The target is an archaeal riboflavin synthase: MGKQVKVGIVDTMFARADMASFAIDEISRRFPGTQIVRSTVPGVKDLAIGCCLLDRKEKPDVLLALGMVGKEPIDTQCGHEASLGIQMAKMKLGKHIVEVFVHEFEGKDEADLHSIFEDRTRKHAANAVLLVSSPEELTKRAGTGVRQGRQDAGRIKKR

The starting design is a 90-residue minibinder: GSEIEEYIEEFFELAEEEGFTDEEVVEVFEEIESEHESMLRYVEEYFAELDDADSEEVQEEYQERQEDVVLIFLFFILQRLRARRAAREQ

Modelled complex:
């Protein structure tokens, strides 16, 4: 049966970029007919429970958890804790939650950071759809060194 | 109810096995308590706005999400305890 894919997006108020807009635009352009539902939570440590509630409400086929981790050392620890919470939610829901975190220190300046937000979010959003619609496409790309938010690294060369 | 009590008991057993004192646990709890309150408030507001909020099914789901918040929060405490230990040992 050709069932339409439904993507659930949970983003945060804390993020300094509208990551959900990048994800929505990418999915809409590349995978027309995909349904998109969205919730926003205060911060990254709310993403796990936010995914559970959006799943109850909308029953998406896959979720995206989008967030920014601030640049202070404590923010890195919060990001780690949030990521573990998201793994707990994945196990409870029995479905993919694709995490898209951008750390504020990754960008050299705000323009670079914005580029990282956009590229990483778009690539993960596309992969989220492919996980449920065309998993064999991901298998074709295994080991190619495709990177999120950076130029692709390519395959590791044998001697 | 009894799920929350079980989660809490298991948490304190794990913390003791890893050598964390009750004082350390209380310090971390107080440091991150607002995150627990944030998750609980979000869950409460979500369920309060449902048209069938009073139904048995919705009330059971609400209780399950409250239990999930407790479990998640206990893992946050444990991870913060571990991070604090690692920082002291450097």
């Amino acid at each position: 049966m050709g069932k339409q894919v439904k993507v659930g997006i949970v983003d945060t108020m804390f993020a300094r970029a509208d990551m959900a807009s990048f994800a929505i635009d990418e999915i809409s352009r590349r995978f027309p007919g995909t349904q998109i539902v969205r919730s926003t939570v205060p911060g990254v440590k709310d993403l796990a429970i936010g995914c559970c509630l959006l799943d109850r409400k909308e029953k998406p086929d896959v979720l995206l958890a989008l967030g920014m981790v601030g640049k202070e050392p404590i923010d890195t620890q919060c990001g780690h804790e949030a990521s573990l919470g998201i793994q707990m939610a994945k196990m409870k829901l029995g479905k993919h939650i694709v995490e898209v975190f951008v750390h504020e220190f990754e960008g050299k300046d705000e323009a670079d950071l914005h580029s990282i937000f956009e590229d990483r979010t778009r690539k993960h959003a596309a992969n989220a759809v492919l996980l449920v619609s065309s998993p064999e496409e991901l298998t074709k790309r295994a080991g190619t060194g495709v990177r999120q938010g950076r130029q692709d690294a390519g395959r590791i060369k044998k001697r | 109810g009894s799920e929350i009590e079980e989660y809490i008991e298991e948490f304190f057993e794990l913390a003791e096995e890893e050598g964390f004192t009750d004082e350390e646990v209380v310090e971390v709890f107080e440091e991150i308590e607002s995150e627990h309150e944030s998750m609980l408030r979000y869950v409460e507001e979500y369920f309060a706005e449902l048209d069938d909020a009073d139904s048995e099914e919705v009330q059971e789901e609400y209780q399950e999400r409250q239990e999930d918040v407790v479990l998640i929060f206990l893992f946050f405490i444990l991870q913060r305890l571990r991070a604090r230990r690692a920082a002291r040992e450097q």

The site on the target is mostly helical. It offers greasy side chains, including Val41, Ile49, Leu53, Leu84 and Met88, among the charges of Lys45, Asp46, Arg56, Glu81 and Lys92. The binder covers it with its second and third helices. All structures and binding effects here are computed estimates, and none has been checked by experiment. Each step edits the template, meaning the best design up to that point.

The first step is Y46T, in the binder's second helix, and it is far inferior by the score. Tyr46 lies against the target's Leu53, Arg56 and Lys57 and hydrogen-bonds to the Leu53 backbone. With threonine, no reliable bound arrangement emerges. Such a short side chain probably cannot span the same surface.

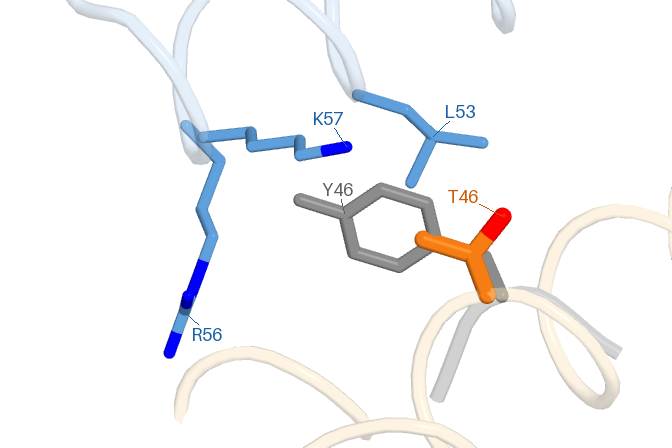
Y46T beside the target's Leu53, Arg56 and Lys57, with the old side chain gray, the new one orange and target residues blue. These views use one predicted model apiece and draw its polar contacts as dashes; a bond that most other predictions lack is treated as absent in the text.

I32L, in the same helix, is superior by the score and becomes the template. Ile32 has no consistent contact with the target, and Leu32 only grazes the target's Lys45, which hardly explains the gain. Leucine's greater preference for helices may contribute.

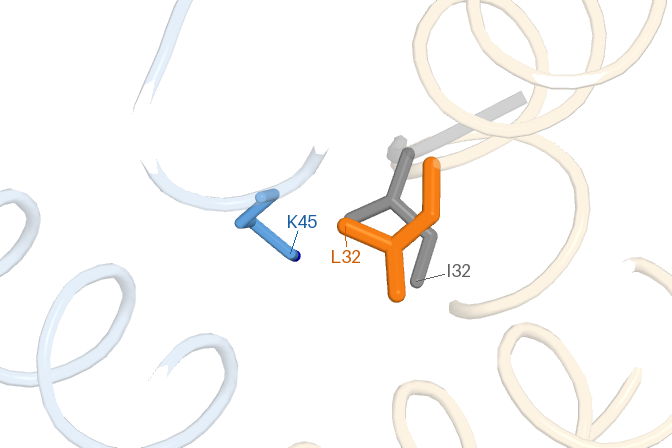
I32L and the target's Lys45.

Next comes Q79R, in the third helix, which the score rates inferior. Gln79 rests on the target's Leu84, while arginine also reaches His80 and Glu81, though without a salt bridge. Elsewhere, the binder's Ser38 loses its hydrogen bond to the target's Asp46, so the longer side chain may be disturbing the fit.

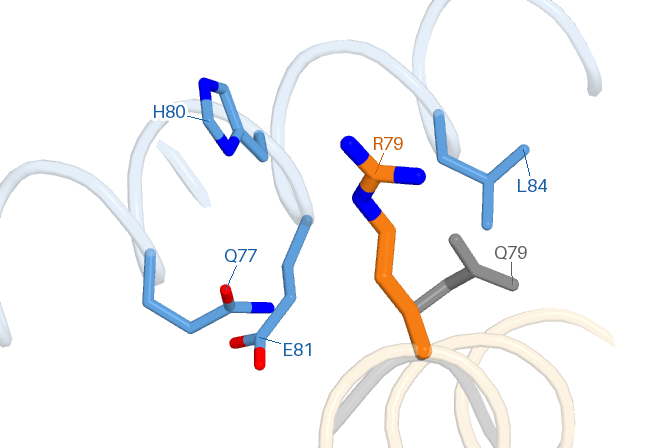
Q79R with the target's Gln77, His80, Glu81 and Leu84.

Q79W is also inferior by the score. Tryptophan keeps the contact with the target's Leu84 and adds His80. Two large, chemically different residues have now touched more of the target and fared worse, suggesting that bulk is unwelcome here.

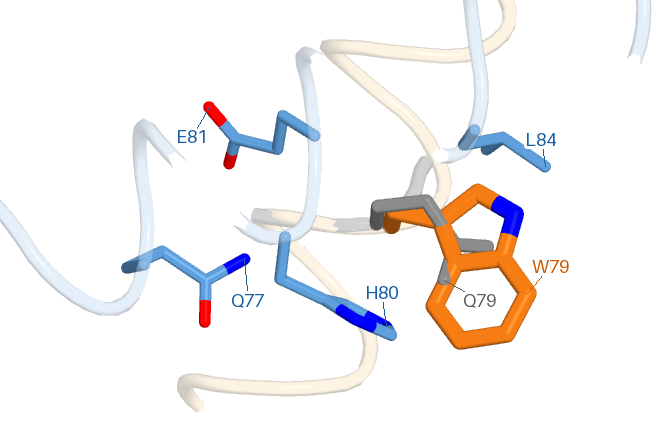
Q79W with the target's Gln77, His80, Glu81 and Leu84.

Back in the second helix, Y42F gives a far inferior score. In the template, Tyr42 sits against the target's Val41 and Leu53 and hydrogen-bonds to its Ser39. Phenylalanine lacks only the hydroxyl, yet the complex can no longer be modeled with confidence. Perhaps a rigid ring needs that polar anchor to sit well here.

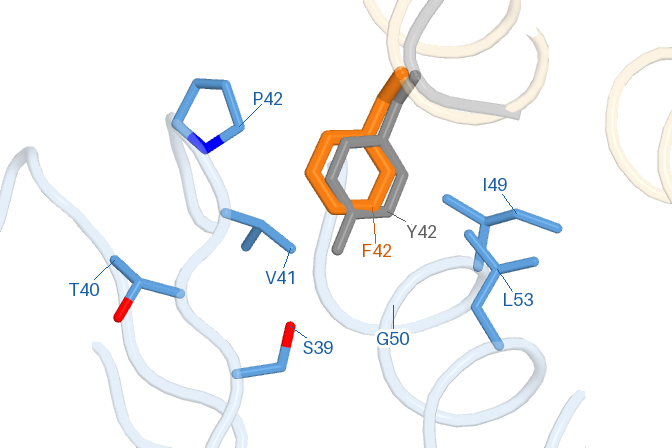
Y42F among target residues including Ser39, Val41, Ile49 and Leu53.

The score finds E35D, also in the second helix, superior, and the edit is carried forward. Both acids lean on the target's Lys45 and form a salt bridge with it, but Glu35 also comes close to the target's negatively charged Glu81. Aspartate, one carbon shorter, seems to keep the attraction while escaping the repulsion.

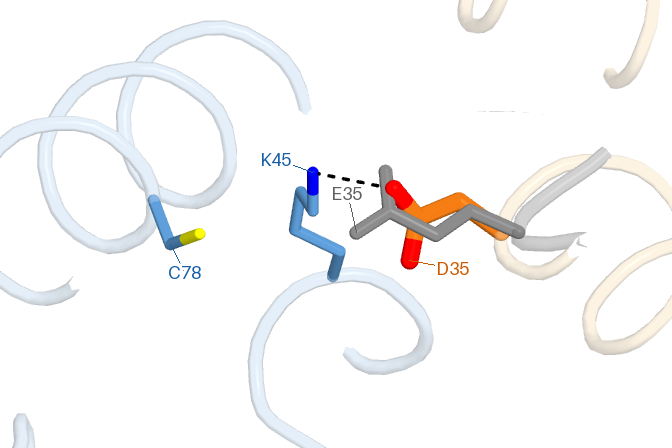
E35D near the target's Lys45 and Cys78.

With F76M, in the third helix, the design is far inferior by the score. Methionine touches the target's Lys45 and Glu81, just as Phe76 does, but the surroundings shift. The binder's Arg80 and Ala83 both leave the target's Gln77, while its Arg65 picks up Ile49 and its Gln79 picks up His80. The broad, stiff ring may seat this helix in a way a flexible chain cannot.

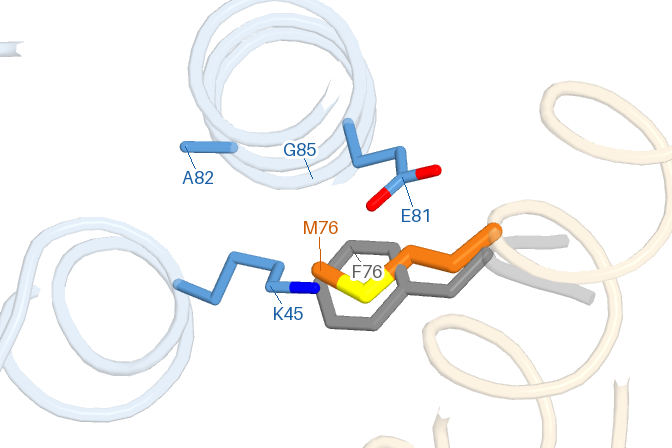
F76M with the target's Lys45, Glu81, Ala82 and Gly85.

D35I scores as far inferior too. It removes the salt bridge between Asp35 and the target's Lys45, and the model finds no convincing placement for the binder. A branched hydrocarbon is probably a poor neighbor for this charged patch because it offers no polar partner.

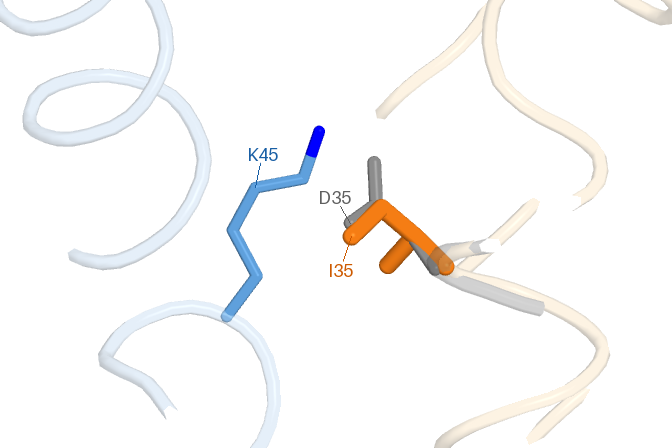
D35I and the target's Lys45.

L50K, in the binder loop after the second helix, leaves the score about level, so the template stays. Leu50 just brushes the target's Arg56, and lysine makes no lasting contact. The binder's Tyr46 and Phe47 also lose their hold on Arg56, apparently at little net cost.

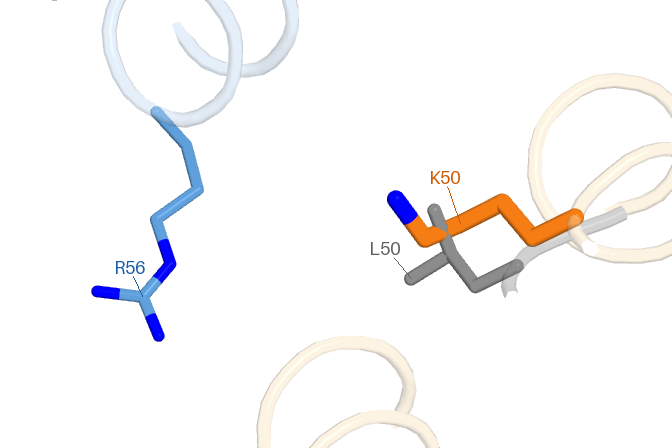
L50K and the target's Arg56.

The next step combines Y42M and Q79A, and the pair is superior by the score. Both enter the template. Met42 keeps tyrosine's contacts with the target's Val41 and Leu53 and adds Asp46 and Ile49. A hydroxyl is therefore not essential at this position, and a flexible chain may follow the surface better than a bare ring. Ala79 gives up the target's Leu84 but makes a backbone hydrogen bond to its Gln77.

Other contacts rearrange as well. The binder's Glu64 gains a salt bridge to the target's Lys92, and its Ile72 reaches Ile49, while its Val43, Phe47 and Phe75 slip away from Ile49, Leu53 and Leu84, respectively. Neither edit is tried alone, so the credit cannot be divided.

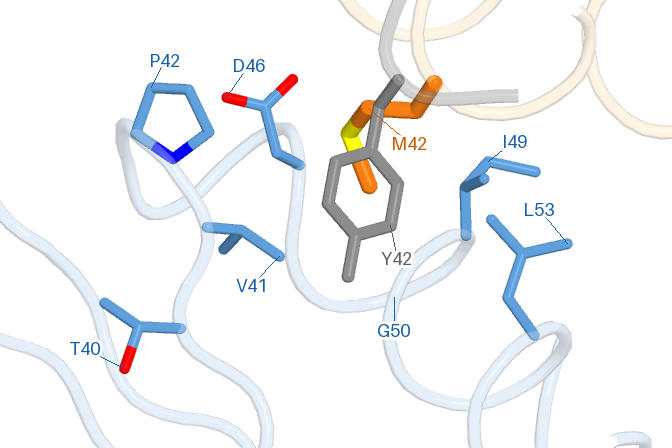
Y42M among target residues including Val41, Asp46, Ile49 and Leu53.

F75R and R80N, together in the third helix, are far inferior by the score. Phe75 covers the target's Met88. Arg80 touches the target's Gln77 and forms a salt bridge with Glu81, despite the nearby positive charge of Lys45. The variant has no dependable docked structure. Putting a charge on a greasy patch could be responsible, as could removing the salt bridge.

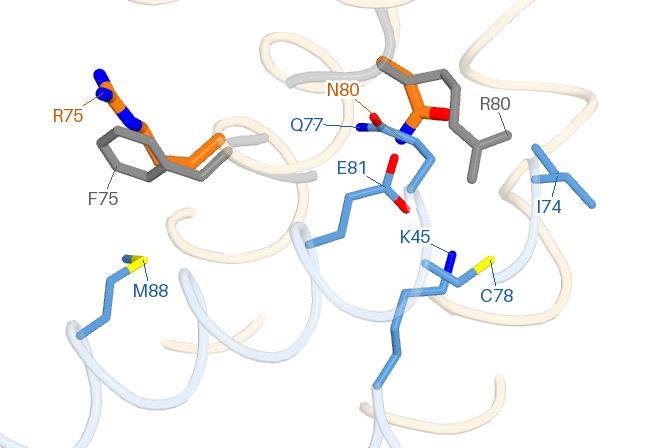
F75R and R80N laid onto the template's pose, with target residues including Lys45, Gln77, Glu81 and Met88.

D35Q comes out roughly even by the score and is not kept. Glutamine still leans on the target's Lys45, but trades the salt bridge for hydrogen bonds to the Lys45 backbone and to Asp46. The binder's Phe75 also regains the target's Leu84. Position 35 can evidently do without a charge, perhaps so long as it makes other polar bonds.

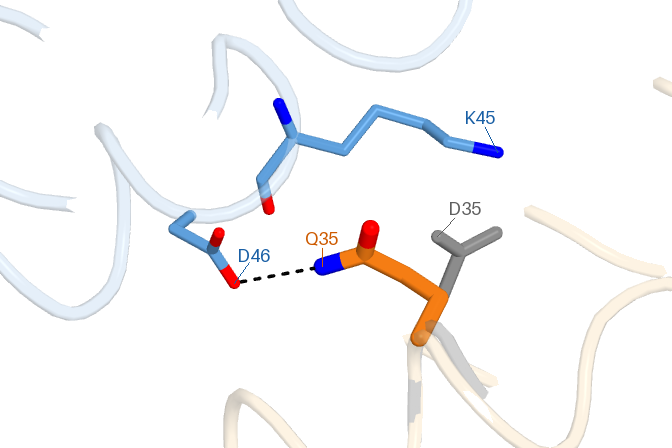
D35Q with the target's Lys45 and Asp46.

Pairing D35W with A83L produces a far inferior score. In the template, Asp35 pairs with the target's Lys45, and Ala83, in the third helix, nestles against the target's Gln77. With the larger residues, the binder's placement becomes uncertain. Tryptophan may share isoleucine's mismatch with the charged patch, or leucine may crowd Gln77, and this step cannot separate the two.

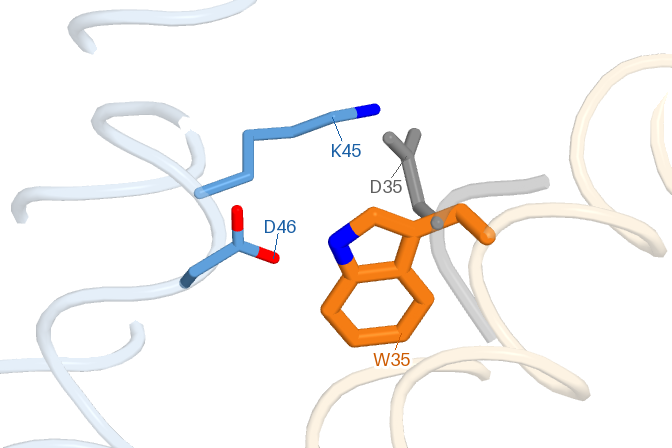
D35W with the target's Lys45 and Asp46.

For E64A, in the third helix, the score is essentially unchanged, and so is the template. Alanine loses both the contact and the salt bridge that Glu64 makes with the target's Lys92. The binder's Asp68 pairs with the same lysine, which may make a second acid dispensable.

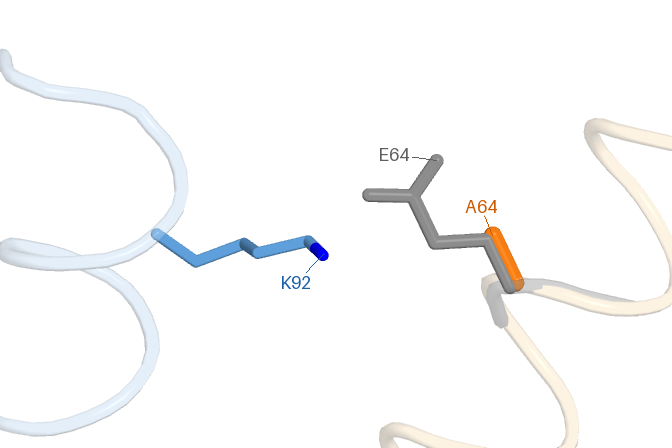
E64A and the target's Lys92.

V69W, along the same helix, proves inferior by the score. Tryptophan meets the target's Ile49, as valine does, and finds no additional partner, while the binder's Glu64 parts from the target's Lys92. Since losing that bridge cost little in the previous step, crowding by the large ring is the likelier cause.

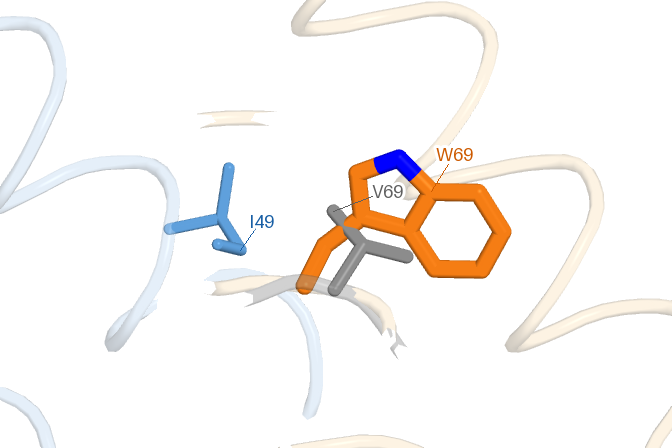
V69W and the target's Ile49.

The score ranks F47E with A79R as far inferior. Phe47, in the second helix, only skims the target's Leu53 and Arg56, and Ala79 has its backbone bond to the target's Gln77. No trustworthy complex is obtained, so the new contacts are unknown. Arginine at 79 was unfavorable before, but exchanging a hydrophobic ring for an acid at 47 could also hurt.

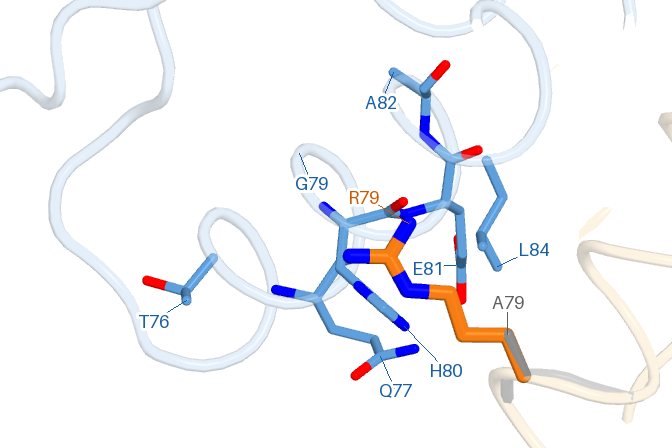
A79R laid onto the template's pose, with target residues including Gln77, His80, Glu81 and Leu84.

The best design overall carries I32L, E35D, Y42M and Q79A. It is far superior to the start by the score, and its interface is predicted with confidence.

Its sequence is: GSEIEEYIEEFFELAEEEGFTDEEVVEVFEELESDHESMLRMVEEYFAELDDADSEEVQEEYQERQEDVVLIFLFFILARLRARRAAREQ

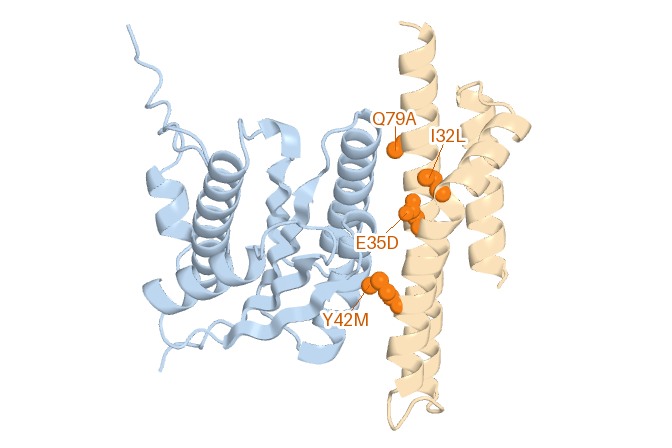
The final complex, with the target pale blue, the binder pale orange and the side chains that differ from the start as orange spheres.

For this target, the predictions favor a hydrophobic center with well-placed polar partners around it. The binder's Met39, Met42, Val69 and Ile72 gather on the target's Ile49, while its Leu71, Ile72 and Phe75 cover Met88. Aromatic rings are preferred at binder positions 46 and 76, with tyrosine across the target's Leu53, Arg56 and Lys57, and phenylalanine against Lys45 and Glu81. Position 35 does best with a short acid or a hydrogen-bonding amide facing the target's Lys45, and leucine is preferred to isoleucine at 32. Methionine at 42 and alanine at 79 are favored as a pair. The binder's Glu61, Asp68 and Arg80 supply salt bridges to the target's Arg56, Lys92 and Glu81, whereas the acid at 64 appears optional.

The same predictions argue against bulky residues at binder positions 69 and 79, a hydrophobic one at 35, phenylalanine at 42, and exchanging the rings at 46 and 76 for smaller or more flexible side chains.